A protein surface that sets greasy side chains beside positively charged ones poses a double problem: a binder has to cover the nonpolar patch without leaving nearby charges cut off from both water and a partner. The site here, on an RNA polymerase sigma-70 region 4 domain-containing protein, is such a surface, its helices bearing leucines and phenylalanines among arginines.

Target sequence: MSQITDSLLKRARDGDQSAYDALFALHRDRALFFIRAKLGPAMREKVESQDVLQESYLMAVRDFKDFAGKDERAFQGWLYRIIENRLNDLGGFFAADKRQPVPIPASPPTGPFTAANRVEHREKVSQALDILSDDHREVLIHRFFMGLSAEETGELMGRSAGAIRKLSARALLELEKQL

Starting design, a 77-residue minibinder: SAFERILEIAREIAEEELGREPTEEELEQLRAGVELFRGAFSIFNPDVPFEEADEDEKKDGAMMGVEALADWRAANA

Predicted complex (target, then binder):
Amino acid sequence: MSQITDSLLKRARDGDQSAYDALFALHRDRALFFIRAKLGPAMREKVESQDVLQESYLMAVRDFKDFAGKDERAFQGWLYRIIENRLNDLGGFFAADKRQPVPIPASPPTGPFTAANRVEHREKVSQALDILSDDHREVLIHRFFMGLSAEETGELMGRSAGAIRKLSARALLELEKQL
Amino acid sequence: SAFERILEIAREIAEEELGREPTEEELEQLRAGVELFRGAFSIFNPDVPFEEADEDEKKDGAMMGVEALADWRAANA
């Protein structure tokens, strides 16, 4: 999996459009999972996760020329920051707009490139994340989906790196109880 | 191995917090917490071998061991 992403990254930088399309398609299900986790139940009533993905991918396509990373971890972190920026914009937008909620489908779509056991596992993890406290869910998103260090996460959450590691450990122990 | 390095870091933190060396039973709780971290690492990094965990991630695993020990101690106090 990571070797496939690394190969696609090299080809996409060389201008190979099919590698470019394949790169984003390969990461679609993880990106949808991240969006659903970050939105939470209340916002999922107002916002389609697939619309956020589509908008984020348009921004990622525009900005790919500026991506300097070399491997799958760097690519995932870069992509998830674009998604989080879009989500933050939507949060401000919906707060100002005060639009009425629109029902949102409960589950993300599945694609032919996902393994059945991986799809079932991700749905269980997504459900478990929804049960966590906001702080537990946020710290796991920053540390593990966005790939931020404890120090970087601490700057975002207003806590020391040590406090972030303790919070992450507590969040992971609680997540394990839900699986 | 990454597992043994994480466990070593966890033992050092636990030793400082306890003010003594952990007992065999306490070491088992640290190890159990690190095993749970190995599982979590695979969930969040399905395409990354556990042996490739960086030092920042190893400290996360160590803290998961320490917090699991703390829970066990509170339950058995």

All structures and binding changes here are computed predictions, not experimental observations. Each round makes one swap in the binder and compares the variant with the best design so far, initially the starting design.

Is p.Glu67Tyr an upgrade?

Result: No, a predicted downgrade. Glu67, on the binder's third helix, lies against the target's Lys166, Ala169 and Arg170 and forms a salt bridge with that arginine. The variant cannot be placed reliably on the target, but losing the negative charge is a plausible cause.

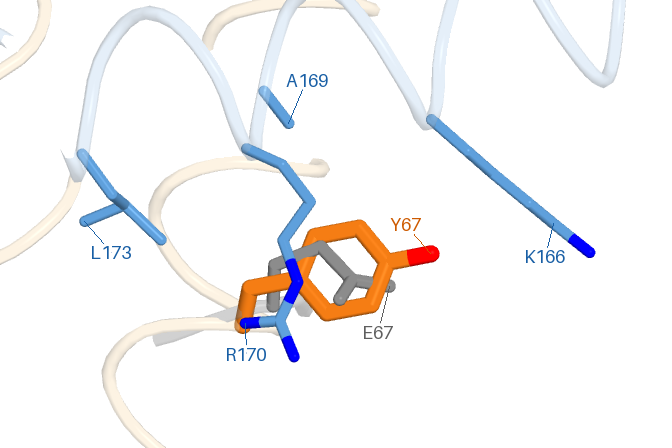
The p.Glu67Tyr swap, with the old side chain gray, the new one orange, and target residues Lys166, Ala169, Arg170 and Leu173 blue. Dashes in these pictures mark polar contacts in a single prediction; some don't hold up in repeat predictions, and the text doesn't count them.

Is p.Phe44Asn a gain, a loss, or neutral for binding?

Result: A large predicted loss. Phe44, on the binder's second helix, nestles among the target's Phe144, Phe145 and Leu175. No dependable pose emerges for the variant; presumably a small, polar amide is a poor match for this oily patch.

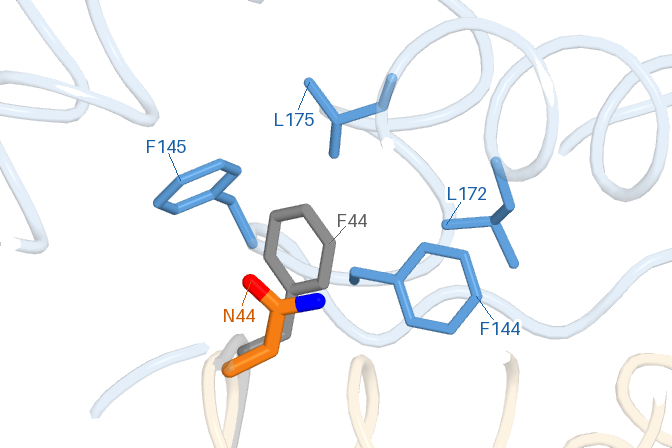
The p.Phe44Asn variant laid onto the earlier pose, with target Phe144, Phe145 and Leu175.

Is p.Glu67Asp worth making?

Result: Probably not; binding is predicted to fall. Aspartate keeps the charge but is one carbon shorter, so it may struggle to reach the target's Arg170. With the variant's placement uncertain, that remains an inference.

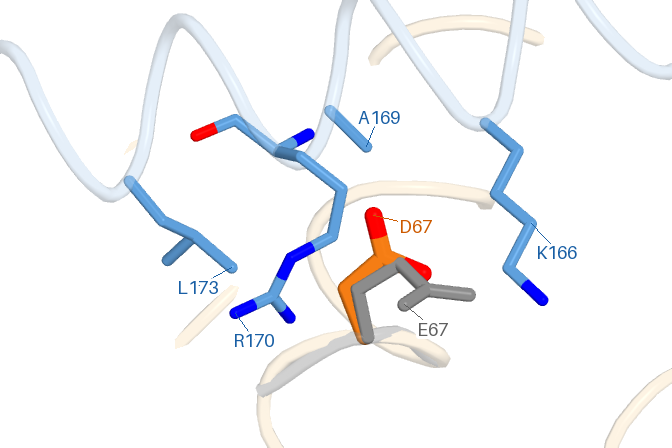
The p.Glu67Asp variant laid onto the earlier pose, with target Lys166, Ala169 and Arg170.

Would p.Glu67Phe be an upgrade?

Result: No, a large downgrade is predicted. Phenylalanine offers neither a charge nor a polar group to replace the salt bridge with the target's Arg170. That may explain the drop, though the modelling cannot say where the ring ends up.

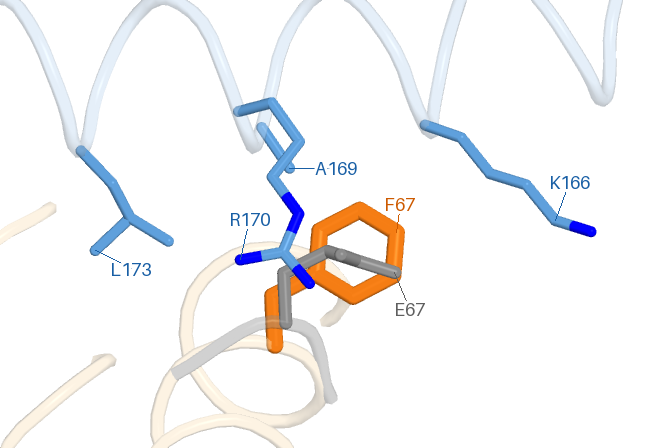
The p.Glu67Phe swap beside target Lys166, Ala169 and Arg170.

Gain, loss, or neutral: which describes p.Met64Arg?

Result: Loss, as modelled. Met64, on the binder's third helix, rests on the target's Leu172 and Leu173. The variant adopts a different pose, in which Arg64 hydrogen-bonds to the backbone of the target's Arg143 and sits near its positive charge. Trading nonpolar contact for repulsion probably costs more than the new bond returns.

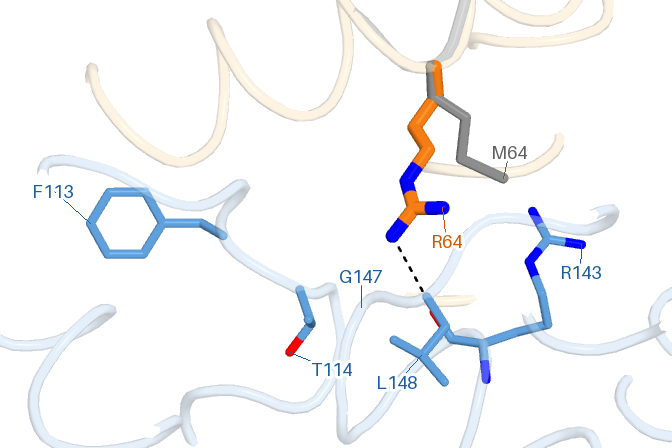
The p.Met64Arg swap, with the old binder laid onto the new pose, near target Phe113, Arg143 and Leu148.

What about p.Met63Leu: is it worth it?

Result: Probably not; weaker binding is expected. The binder's Met63 lies along the target's Arg165 and Ala169. Leucine is also nonpolar, but its branched shape may fit less well than a slender, flexible methionine. There is no trustworthy pose to confirm this.

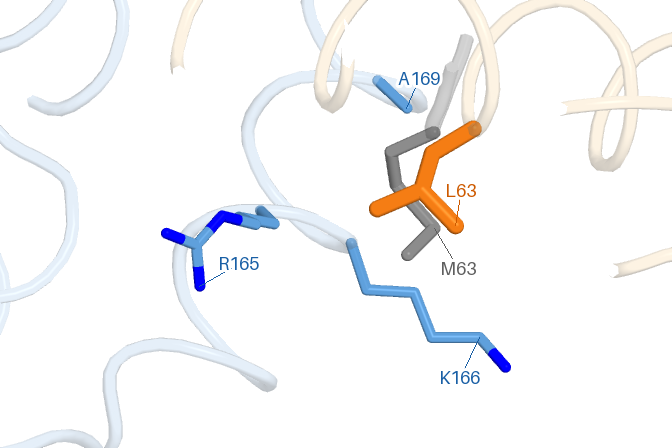
The p.Met63Leu swap beside target Arg165, Lys166 and Ala169.

Does p.Glu67His upgrade the binder?

Result: No, it is a large computed downgrade, with no settled pose. Histidine is mostly uncharged at neutral pH and is unlikely to keep the salt bridge to the target's Arg170. Together, the swaps at position 67 suggest that both charge and reach matter.

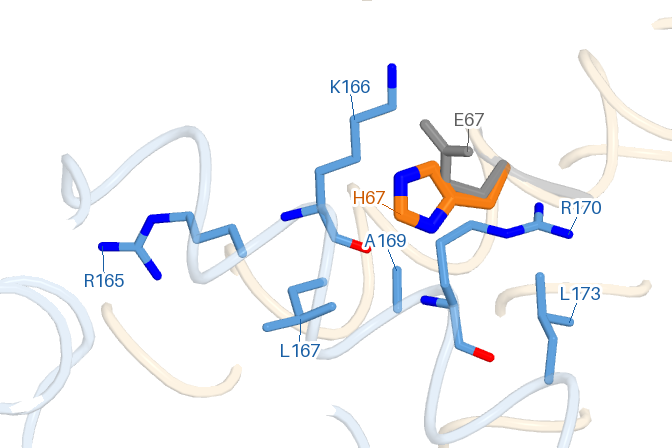
The p.Glu67His variant laid onto the earlier pose, with target Lys166, Ala169 and Arg170.

Should p.Phe44Ile be labelled gain, loss, or neutral?

Result: Neutral, by prediction. Like phenylalanine, isoleucine touches the target's Phe144, Phe145 and Leu175, so an aromatic ring seems dispensable. New hydrogen bonds run from the binder's Ile44 backbone and Asn45 to target Arg30, and from its Ala40 backbone to target Glu176, while its Asp54 pairs with target Arg73. These bring no clear advantage, and Phe44 stays.

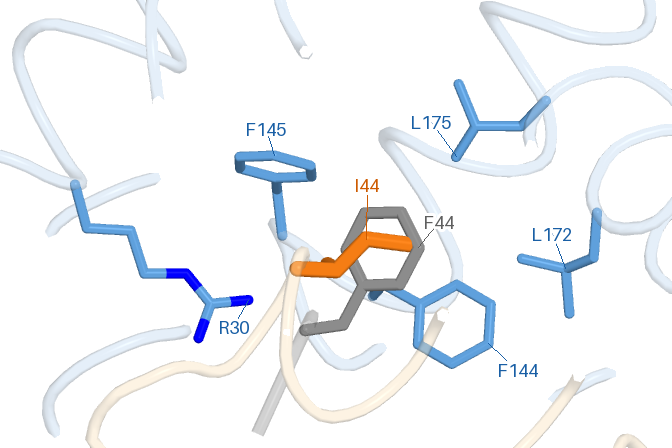
The p.Phe44Ile swap among target Arg30, Phe144, Phe145 and Leu175.

Would p.Phe44Tyr be worthwhile?

Result: Probably not; binding is predicted to weaken. Tyrosine adds a hydroxyl to the ring that meets the target's Phe144, Phe145 and Leu175. Burying that polar group may be costly, although the variant's contacts are too uncertain to tell.

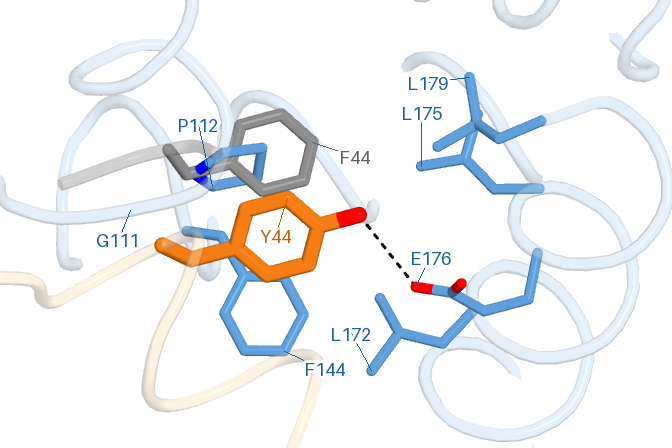
The p.Phe44Tyr swap near target Phe144, Leu172 and Leu175.

Is p.Phe41Trp an upgrade?

Result: No, a modelled downgrade. Phe41, on the binder's second helix, has no lasting contact with the target, and the tryptophan variant finds no reliable placement. The contacts do not explain this result.

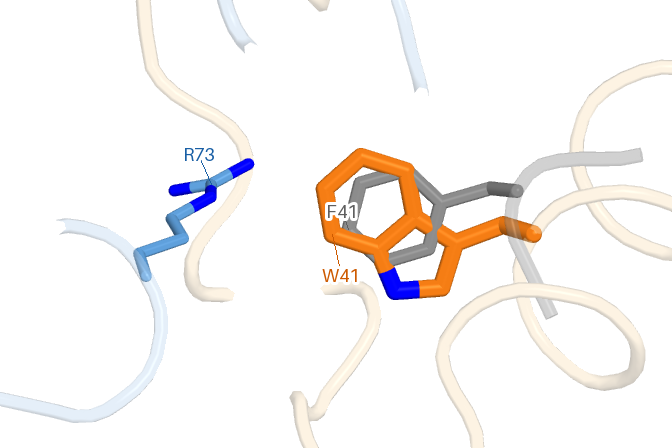
The p.Phe41Trp variant laid onto the earlier pose, with target Arg73.

Does p.Asp54Ser count as gain, loss, or neutral?

Result: Neutral, as computed. Neither the starting aspartate nor the serine engages the target consistently from this binder loop. The starting design remains the best design so far.

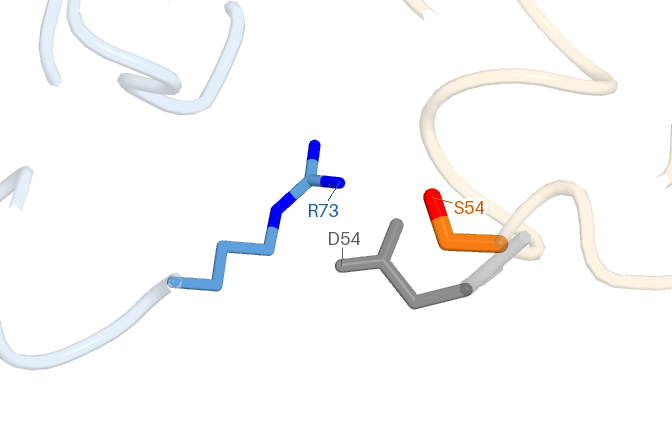
The p.Asp54Ser swap, shown with target Arg73.

Is p.Glu57Met worth making?

Result: Probably, yes. A large gain in binding is predicted. Glu57, on the binder's third helix, has no regular partner on the target, whereas methionine reaches the target's Phe144. The pose shifts, adding hydrogen bonds from the binder's Asp56 backbone to target Arg143, from Asp56 to the backbone of target Ala150, and from binder Asp60 to target Ser168. The flexible nonpolar chain probably covers more of the greasy patch while helping its acidic neighbours settle. This variant becomes the best design so far.

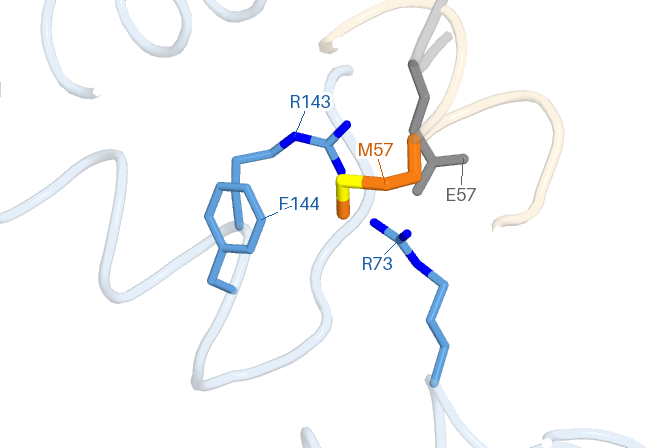
The p.Glu57Met swap with target Arg73, Arg143 and Phe144.

With Met57 in place, is p.Glu52Val an upgrade?

Result: No, more of a predicted sidegrade. Glu52, in a binder loop, only grazes the target's Ser2, and valine makes no persistent contact. Little seems to be at stake, and the swap is not kept.

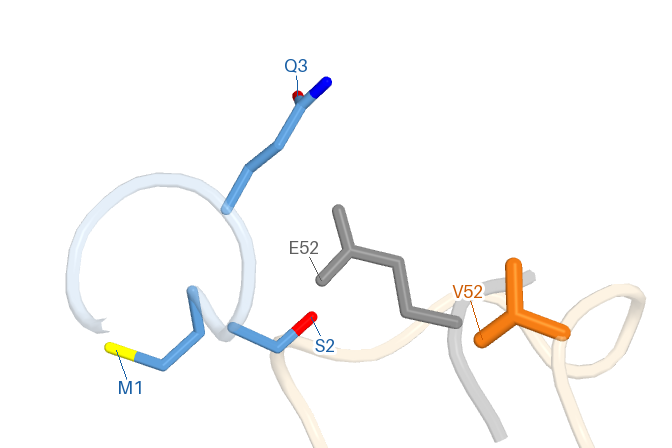
The p.Glu52Val swap with target Met1, Ser2 and Gln3.

Is p.Asp60Glu a gain, a loss, or neutral?

Result: A predicted loss. The binder's Asp60 forms salt bridges with the target's Arg143 and Arg165 and a hydrogen bond with its Ser168. Of these, glutamate keeps only the Arg143 bridge, while also touching target Ser149. The pose shifts and the binder's second helix changes partners, its Ile43 moving from target His121 to Leu175, for example. The extra carbon seems to spoil the fit between the arginines.

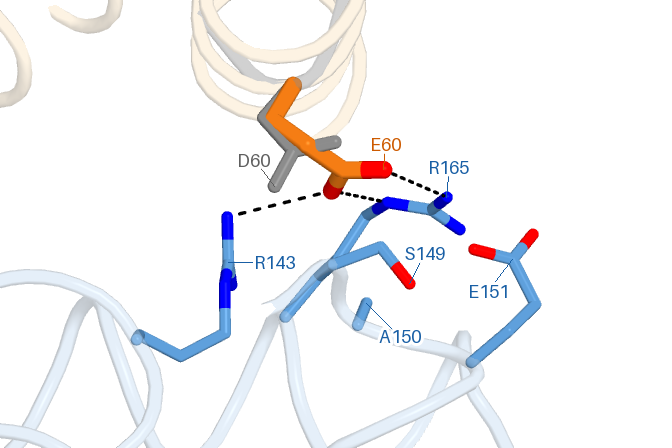
The p.Asp60Glu swap, with the old binder laid onto the new pose, near target Arg143, Ser149 and Arg165.

What about p.Met64Val: is it worth it?

Result: Probably, yes. Stronger binding is predicted. Where methionine meets the target's Leu172 and Leu173, valine meets its Ala169 and Leu173. The binder's Leu36 now reaches target Leu172, and its Met57 gains contact with target Arg143. A compact side chain that is still nonpolar may let the helices sit more snugly. Val64 joins Met57 in the best design so far.

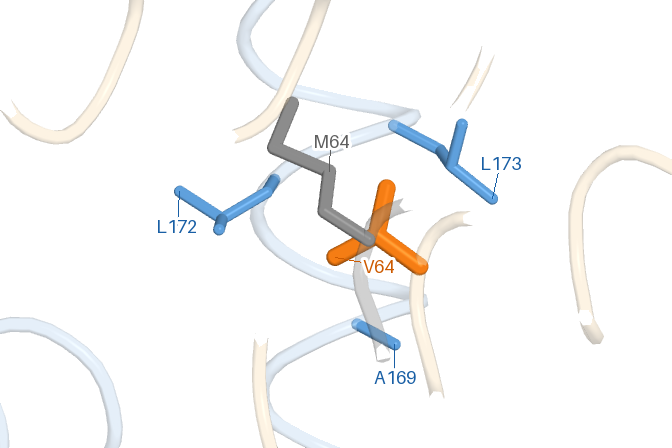
The p.Met64Val swap beside target Ala169, Leu172 and Leu173.

Would p.Asp60Tyr be an upgrade?

Result: No, a large downgrade is expected. Tyrosine leans on the target's Arg143, Phe144 and Ser168 and hydrogen-bonds to that serine's backbone, but gives up aspartate's salt bridges. The binder's Asp56 also loses its bridge to target Arg165 and its backbone hydrogen bond to target Arg143, which binder Met57 no longer touches. The ring's contacts apparently cannot repay the disrupted charge network.

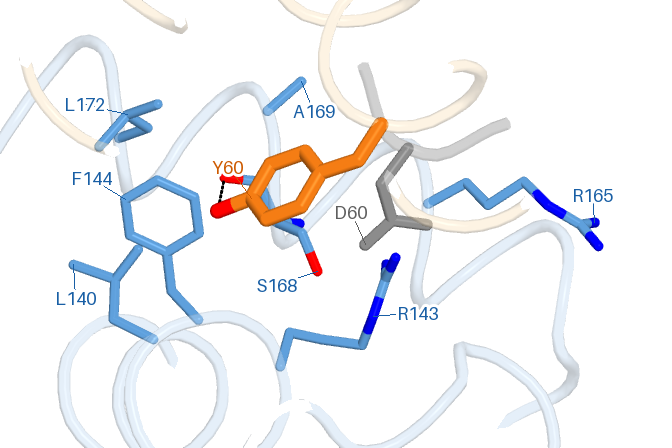
The p.Asp60Tyr swap among target Arg143, Phe144, Arg165 and Ser168.

Gain, loss, or neutral: which describes p.Phe44Ser?

Result: Loss, as modelled. In the best design so far, Phe44 contacts the target's Val125, Phe144, Phe145 and Leu175. Serine retains only Phe144, along with the backbone hydrogen bond to target Arg30. The binder's Leu36 picks up target Leu173, but its Ile43 and Met57 part from target Val125 and Arg143, respectively. Serine is probably too small and polar for this patch, and Phe44 stays.

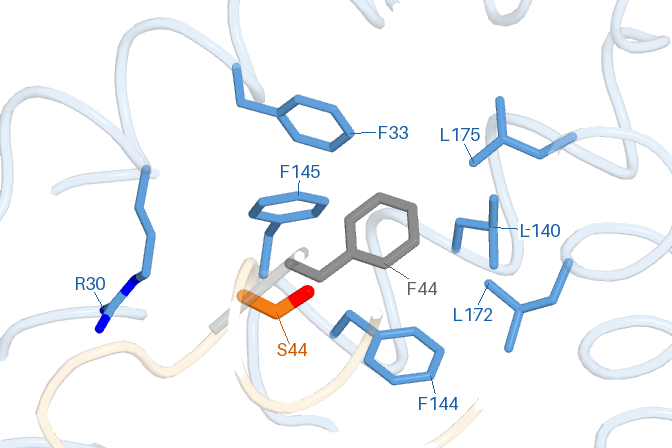
The p.Phe44Ser swap among target Arg30, Phe144, Phe145 and Leu175.

The best design overall, predicted to bind far better than the start, is p.Glu57Met + p.Met64Val: SAFERILEIAREIAEEELGREPTEEELEQLRAGVELFRGAFSIFNPDVPFEEADEDMKKDGAMVGVEALADWRAANA

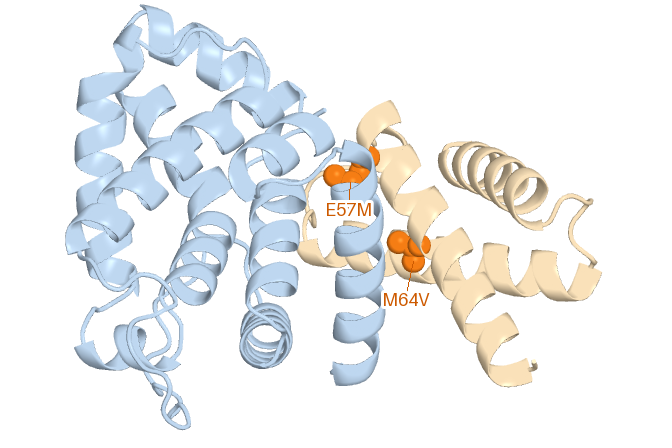
The whole final complex, with the target pale blue, the binder pale orange, and the side chains from p.Glu57Met + p.Met64Val as orange spheres.

For this target, the predictions favor nonpolar cover for the phenylalanines and leucines, with closely fitted acids for the arginines. On the binder's second helix, position 44 suits a sizeable hydrophobic side chain, phenylalanine or isoleucine, accompanied by Leu36, Phe37, Ala40 and Ile43. On its third helix, the preferred residues are methionine at 57 and 63 and compact valine at 64.

Among the binder's acids, length appears to matter as well as charge: aspartate is favored at 60, between the target's Arg143 and Arg165, and glutamate at 67, facing the target's Arg170. The binder's Asp56 and Asp71 also form modelled salt bridges, though no swap tests them, while the loop swaps at 52 and 54 make little difference. The predictions argue against resizing the acids at 60 and 67 or replacing them with rings, and against polar groups at 44, arginine at 64, leucine at 63 and tryptophan at 41.